# Shaping a helical minibinder against a Bacteroidales recombinase

The target is a recombinase from Bacteroidales, possibly a single domain of it: MNEVKPKRLTIPILQQRLDQIFSEYIRLRDANDNGFCRCITCGSIWRWQAIQNGHYIDRRHIGARYDDRNCNPQCSSCNIGLRGNLDKYKRAIIEKHGVKVLEELEATKRSSEKWTTADYQEKITYYKAEVKRIRKEKGL

The starting binder has 67 residues: QETSMQKLARHLEQLRALAQYAESIREHGGSMSAGAVAIEVEFLAEELRQLSRNMRALAEEIRREAQ

The site centers on the target's strand residues Phe36, Ile45, Trp46 and Arg47, with Asn34 in a loop at one edge and Ser77 in a helix at the other. The binder lays helix 1 across this surface, from Gln14 to Ser31. Met32 follows in a loop, and helix 2 contributes Glu40 and Phe43.

All structures and outcomes here are computed, so treat them as plausible predictions that no experiment has checked. Each step applies one or two substitutions to the working design, the best binder so far.

## Helix 1 and the loop beside Trp46

Could M32W boost the binder's affinity for the target? No, it likely reduces binding sharply. The binder's Met32 rests against the target's Trp46, and with tryptophan in its place the model finds no reliable bound arrangement. A flexible methionine may fit where a broad, rigid ring cannot.

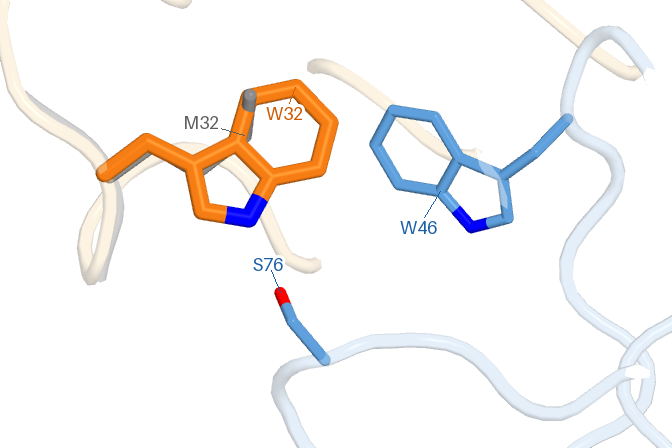
M32W overlaid on the earlier pose near the target's Trp46 and Ser76, with the old side chain gray, the new one orange and target residues blue. These views use one predicted model apiece and draw its polar contacts as dashes; some don't hold up in repeat predictions, and the text doesn't count them.

Compare the Q14F/Y21L variant with the working design: which binds more tightly? The variant is predicted to, and it becomes the working design. In helix 1, Phe14 gives up glutamine's hydrogen bond to the target's Asn34 but lies against both Asn34 and Phe36. Leu21 keeps tyrosine's contacts with Phe36 and Trp46 while releasing Ile45 and Arg47. The binder's Leu18 also leaves Phe36, and its Ser24 no longer nestles against Ser44 and Ile45. A better nonpolar fit around Phe36 may outweigh these losses, though neither substitution can be credited alone.

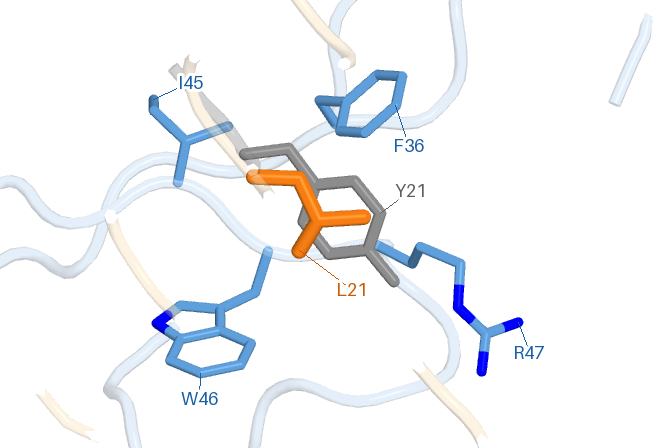
Y21L with the target's Phe36, Ile45, Trp46 and Arg47.

Is the binder worse off after S24M/M32L? Yes, it is predicted to bind far worse, with no dependable placement on the target. The binder's Ser24 hydrogen-bonds to the backbone of the target's Ile45 and sits against Trp46. Methionine is longer and lacks the hydroxyl, while leucine at 32 changes another contact with Trp46. Either could be responsible.

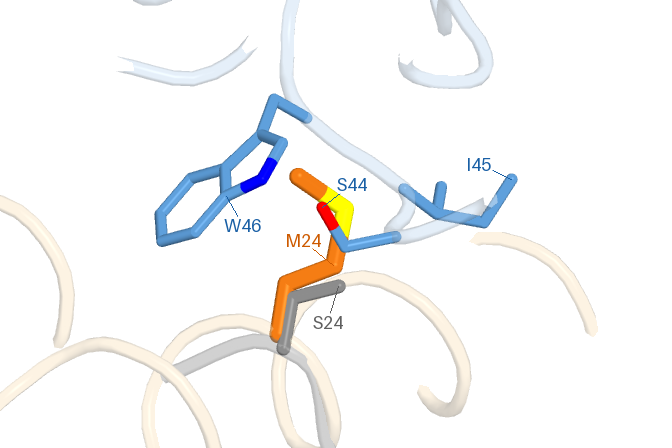
S24M overlaid on the earlier pose, with the target's Ser44, Ile45 and Trp46.

Does binding survive Q20D/S24N intact? No, it is expected to weaken greatly, and the modelled complex becomes uncertain. Aspartate shortens the binder's Gln20 and puts a charge where it leaned on the target's nonpolar Ile45. Asparagine at 24 can still form hydrogen bonds, but may be too large to sit where serine does.

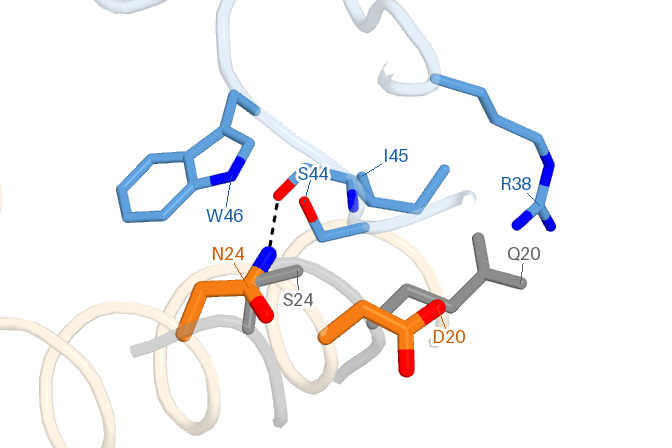
Q20D/S24N with the target's Arg38, Ser44, Ile45 and Trp46.

## Both helices along the target's strands

What does S31T/E40N do to the strength of the complex? It weakens it severely in the prediction, leaving no trustworthy pose. The binder's Ser31, at the end of helix 1, only grazes the target's Ser77 in the working design, whereas Glu40 in helix 2 forms a salt bridge with Arg47. Losing that charge pair is the more obvious suspect, although threonine's added branch may matter too.

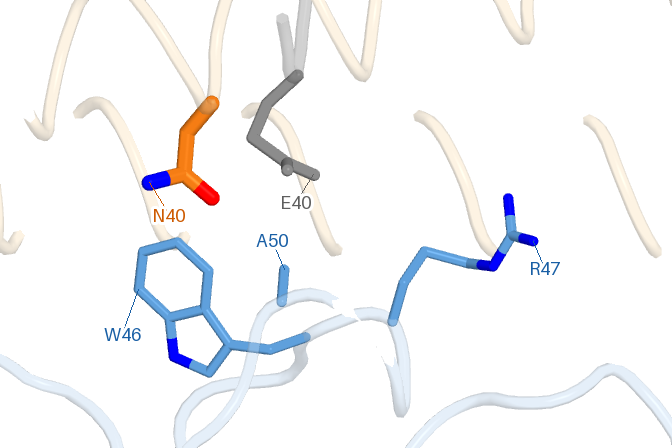
E40N with the target's Trp46, Arg47 and Ala50.

Could F14L/S24V tighten binding? No, it likely loosens it drastically, and the model cannot settle on a binding mode. Leucine removes the binder's ring from the target's Asn34 and Phe36. Valine is small, but it is branched and cannot make serine's hydrogen bond to the Ile45 backbone.

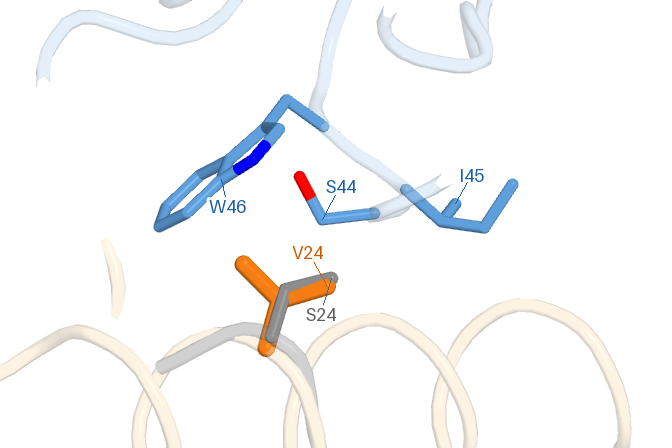
S24V overlaid on the earlier pose, with the target's Ser44, Ile45 and Trp46.

Which holds the target more tightly, the A17K/I39K variant or the working design? The working design is predicted to. In helix 1, Lys17 keeps alanine's contact with the target's Phe36 but brings a positive charge close to Arg38. Position 39 in helix 2 merely brushes Arg47, whether as isoleucine or lysine. Repulsion from this arginine-bearing surface is a reasonable explanation.

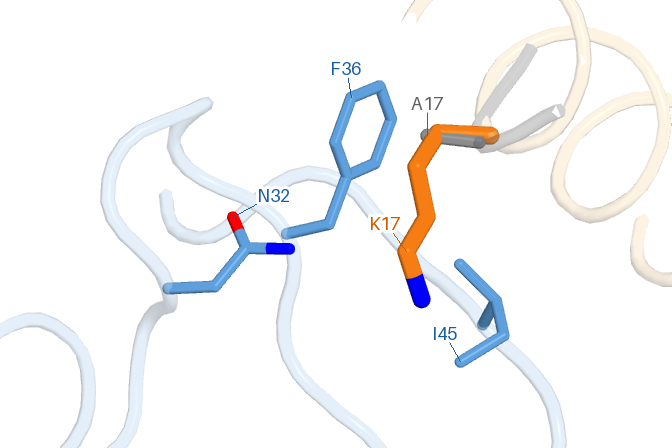
A17K with the target's Asn32, Phe36 and Ile45.

Does Q20V/S24R make this a poorer binder? Yes, a much poorer one in the model, with no convincing bound position. Valine may lack the reach of the binder's Gln20 toward the target's Ile45, and arginine puts a long, charged chain into serine's place beside Trp46. Replacing Ser24 keeps coinciding with large predicted losses, but always alongside another substitution.

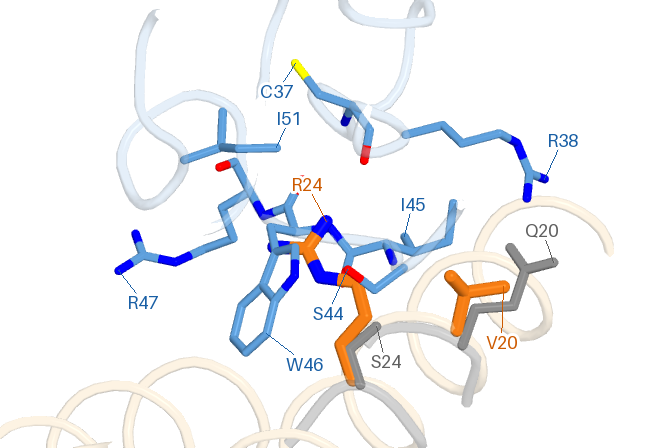
Q20V/S24R overlaid on the earlier pose, with target residues including Arg38, Ile45, Trp46 and Arg47.

Does binding come through L21Y/M32W intact? No, predicted binding falls steeply and the pose is again unresolved. The binder's Leu21, which lies on the target's Phe36 and Trp46, reverts to a tyrosine that the starting design accommodated. Since M32W had a similar effect alone, this step says little about position 21.

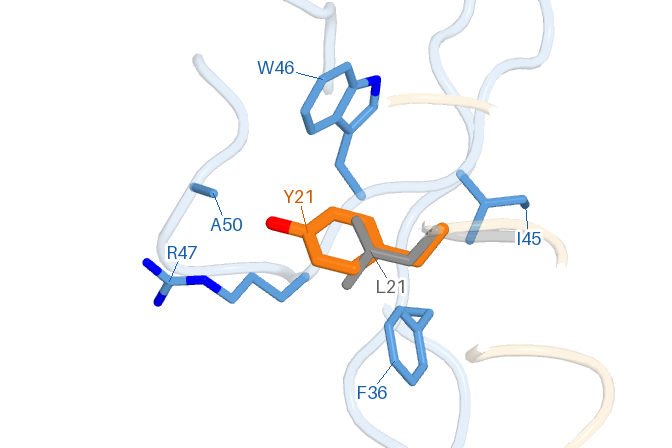
L21Y with the target's Phe36, Ile45, Trp46, Arg47 and Ala50.

## Around Phe36 and Arg47

How does F43H affect the strength of the complex? It is predicted to weaken it greatly, to the point that the binder's placement is unclear. The binder's Phe43 in helix 2 lies against the target's Arg47, a common pairing of aromatic ring and positive side chain. Histidine's smaller, more polar ring probably makes a poorer partner.

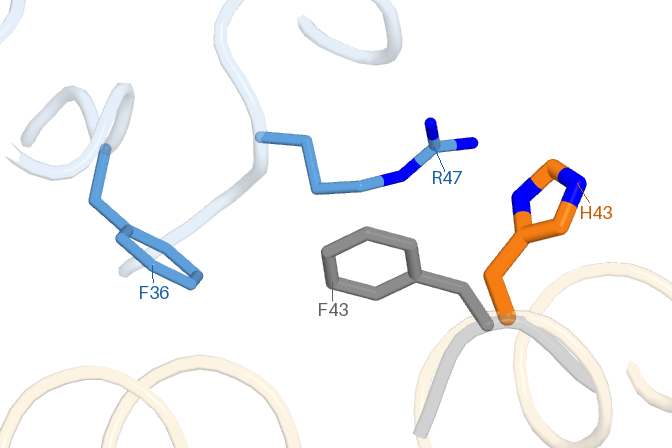
F43H overlaid on the earlier pose, with the target's Phe36 and Arg47.

Could F14Y/L21A raise affinity? No, it likely lowers it by a wide margin, and no credible pose emerges. Tyrosine adds a hydroxyl to the binder's ring beside the target's Asn34 and Phe36, while alanine removes most of the side chain that spans Phe36 and Trp46. A gap at 21 is a plausible cause, but the hydroxyl cannot be ruled out.

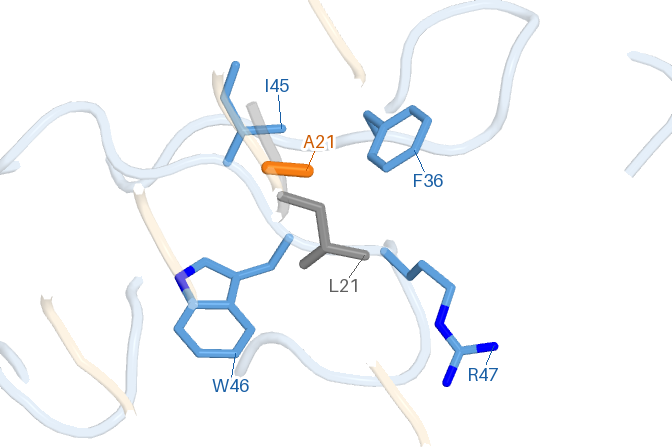
L21A with the target's Phe36, Ile45, Trp46 and Arg47.

Set the G30P/F43Y variant beside the working design: which binds more tightly? The prediction favors the variant, and both substitutions are carried forward. The binder's Tyr43 lies against the target's Arg47 as phenylalanine did, and position 30 makes no lasting contact before or after. The contacts therefore do not explain the gain. Proline might stiffen the end of helix 1, or tyrosine might suit arginine better.

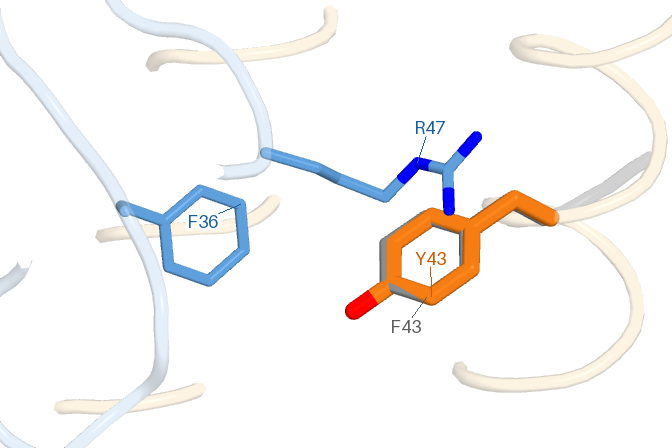
F43Y with the target's Phe36 and Arg47.

Is the binder weaker after A17S/E40M? Yes, it is expected to be far weaker, and the model cannot place it with confidence. Serine makes the binder's contact with the target's Phe36 more polar, and methionine cannot form Glu40's salt bridge with Arg47. The result echoes the earlier loss of that charge, again without isolating it.

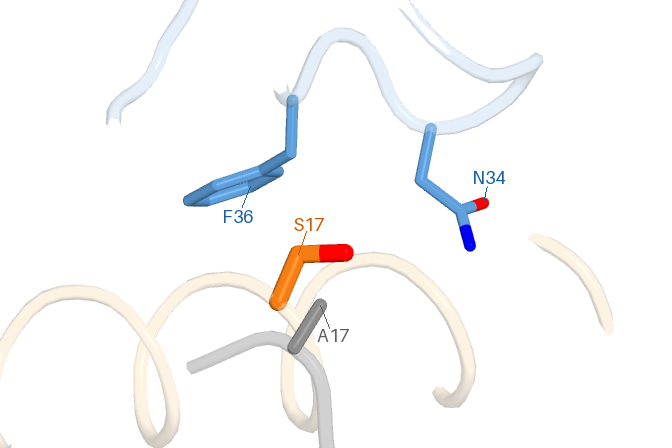
A17S with the target's Asn34 and Phe36.

Does binding survive A17D intact? Yes, and it is predicted to improve, so this becomes the working design. The binder's Asp17 keeps the contact with the target's Phe36 and adds hydrogen bonds to Asn32 and Asn34. The binder's Tyr43 now reaches Phe36 as well. A short carboxylate seems well placed to accept hydrogen bonds from these loop amides, and its charge should suit a neighborhood where lysine met Arg38.

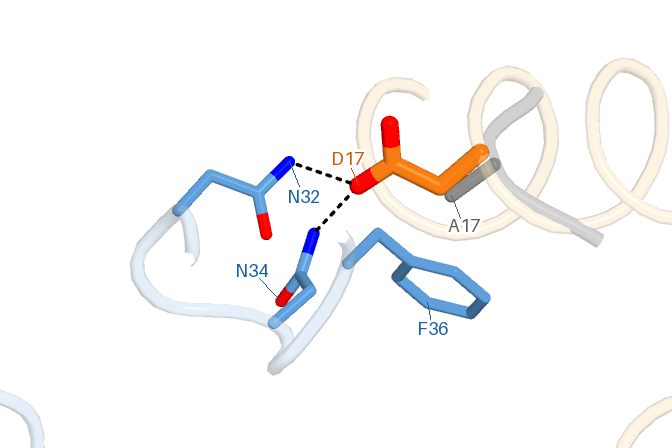
A17D with the target's Asn32, Asn34 and Phe36.

## The edges of the site and the surface between them

What does H28N/Y43E do to the complex? It weakens it greatly in the model. The binder's His28 in helix 1 touches the target's Trp46 and Ser77 and hydrogen-bonds to the latter, whereas Asn28 keeps only Trp46. Glu43 stays against Arg47 but loses Phe36. New contacts, from the binder's Leu18 to Phe36 and Glu40 to Trp46, do not compensate. An opposite charge may be no substitute for a ring at 43, though the loss could come from either position.

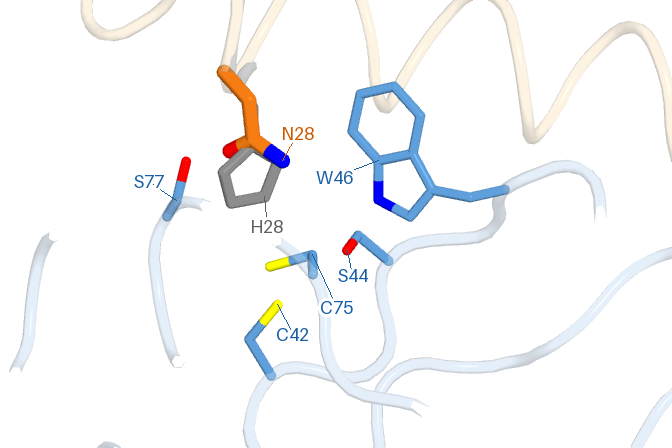
H28N with the target's Cys42, Ser44, Trp46, Cys75 and Ser77.

Could L21A/E40Q strengthen binding? No, it likely reduces it considerably. The binder's Ala21 keeps the target's Phe36 but loses Trp46. Gln40 gives up the Arg47 salt bridge, instead touching Trp46 and hydrogen-bonding to the backbone of Ala50.

The effects spread. The binder's Ile25 and Met32 come off Trp46, its Tyr43 moves from Phe36 to Ala50, and its Leu18 and Glu47 meet Phe36 and Arg47, respectively. The interface appears to shift, and the new contacts seem a poor trade for the salt bridge and the nonpolar cover on Trp46.

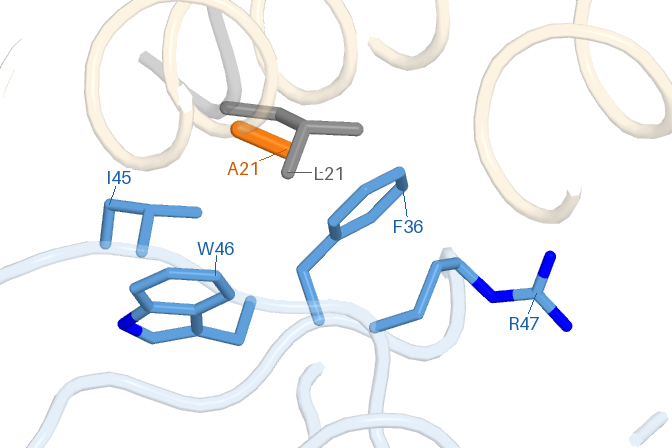
L21A with the target's Phe36, Ile45, Trp46 and Arg47.

Between the F14I variant and the working design, which binds more tightly? The working design does, according to the prediction. The binder's Phe14 lies against the target's Asn34 and Phe36, while isoleucine only skims Asn34. Being hydrophobic is apparently not enough here, and the ring's reach and flat face probably matter.

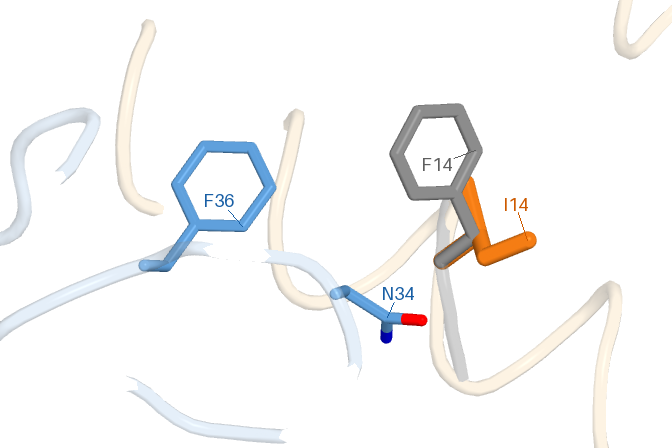
F14I with the target's Asn34 and Phe36.

Is this a worse binder after H28L? No, it is predicted to bind about the same, and the working design keeps histidine. The binder's Leu28 stays on the target's Trp46 but loses Ser77, including the hydrogen bond. That bond therefore looks dispensable, at least when a nonpolar side chain covers Trp46. This points toward position 43 in the H28N/Y43E result, although asparagine may simply pack less well than leucine.

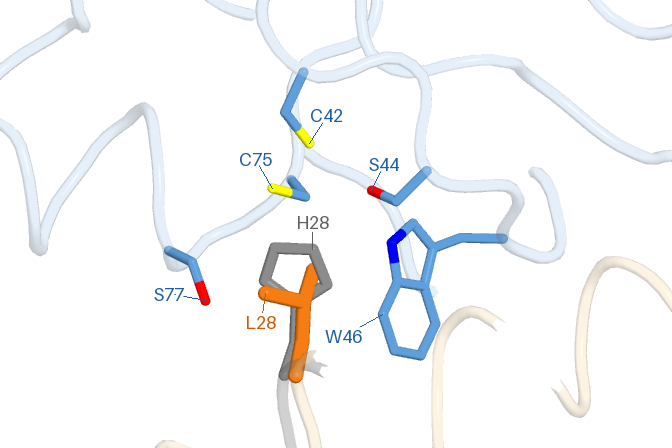
H28L with the target's Cys42, Ser44, Trp46, Cys75 and Ser77.

## The interface as a whole

The best design carries Q14F/A17D/Y21L/G30P/F43Y. It is predicted to bind far better than the starting binder, and its interface is modelled with confidence.

Its sequence is: QETSMQKLARHLEFLRDLAQLAESIREHGPSMSAGAVAIEVEYLAEELRQLSRNMRALAEEIRREAQ

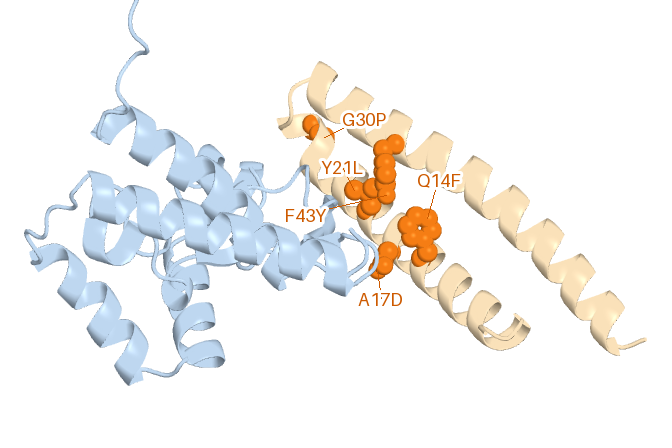
The whole final complex, with the target pale blue, the binder pale orange and side chains that differ from the start as orange spheres.

The predictions favor a binder that covers the target's Phe36 and Trp46 with closely fitting, largely nonpolar side chains. Phenylalanine at binder position 14 reaches Phe36, leucine at 21 spans both rings, and Ile25, Met32 and histidine or leucine at 28 rest on Trp46.

Around that core, they favor aspartate at 17 for the target's Asn32 and Asn34, serine at 24 for the Ile45 backbone, and glutamate at 40 with tyrosine or phenylalanine at 43 for Arg47. The best design also keeps Gln20 against Ile45 and Ser31 hydrogen-bonded to Ser77. Support for positions 20, 21, 24, 31 and 40 is less direct, because their substitutions always come in pairs.

The clearest things to avoid, by these predictions, are tryptophan at 32, histidine at 43 and isoleucine at 14. The paired steps also argue against enlarging Ser24, shrinking Leu21, neutralizing Glu40 or placing a positive charge near the target's Arg38.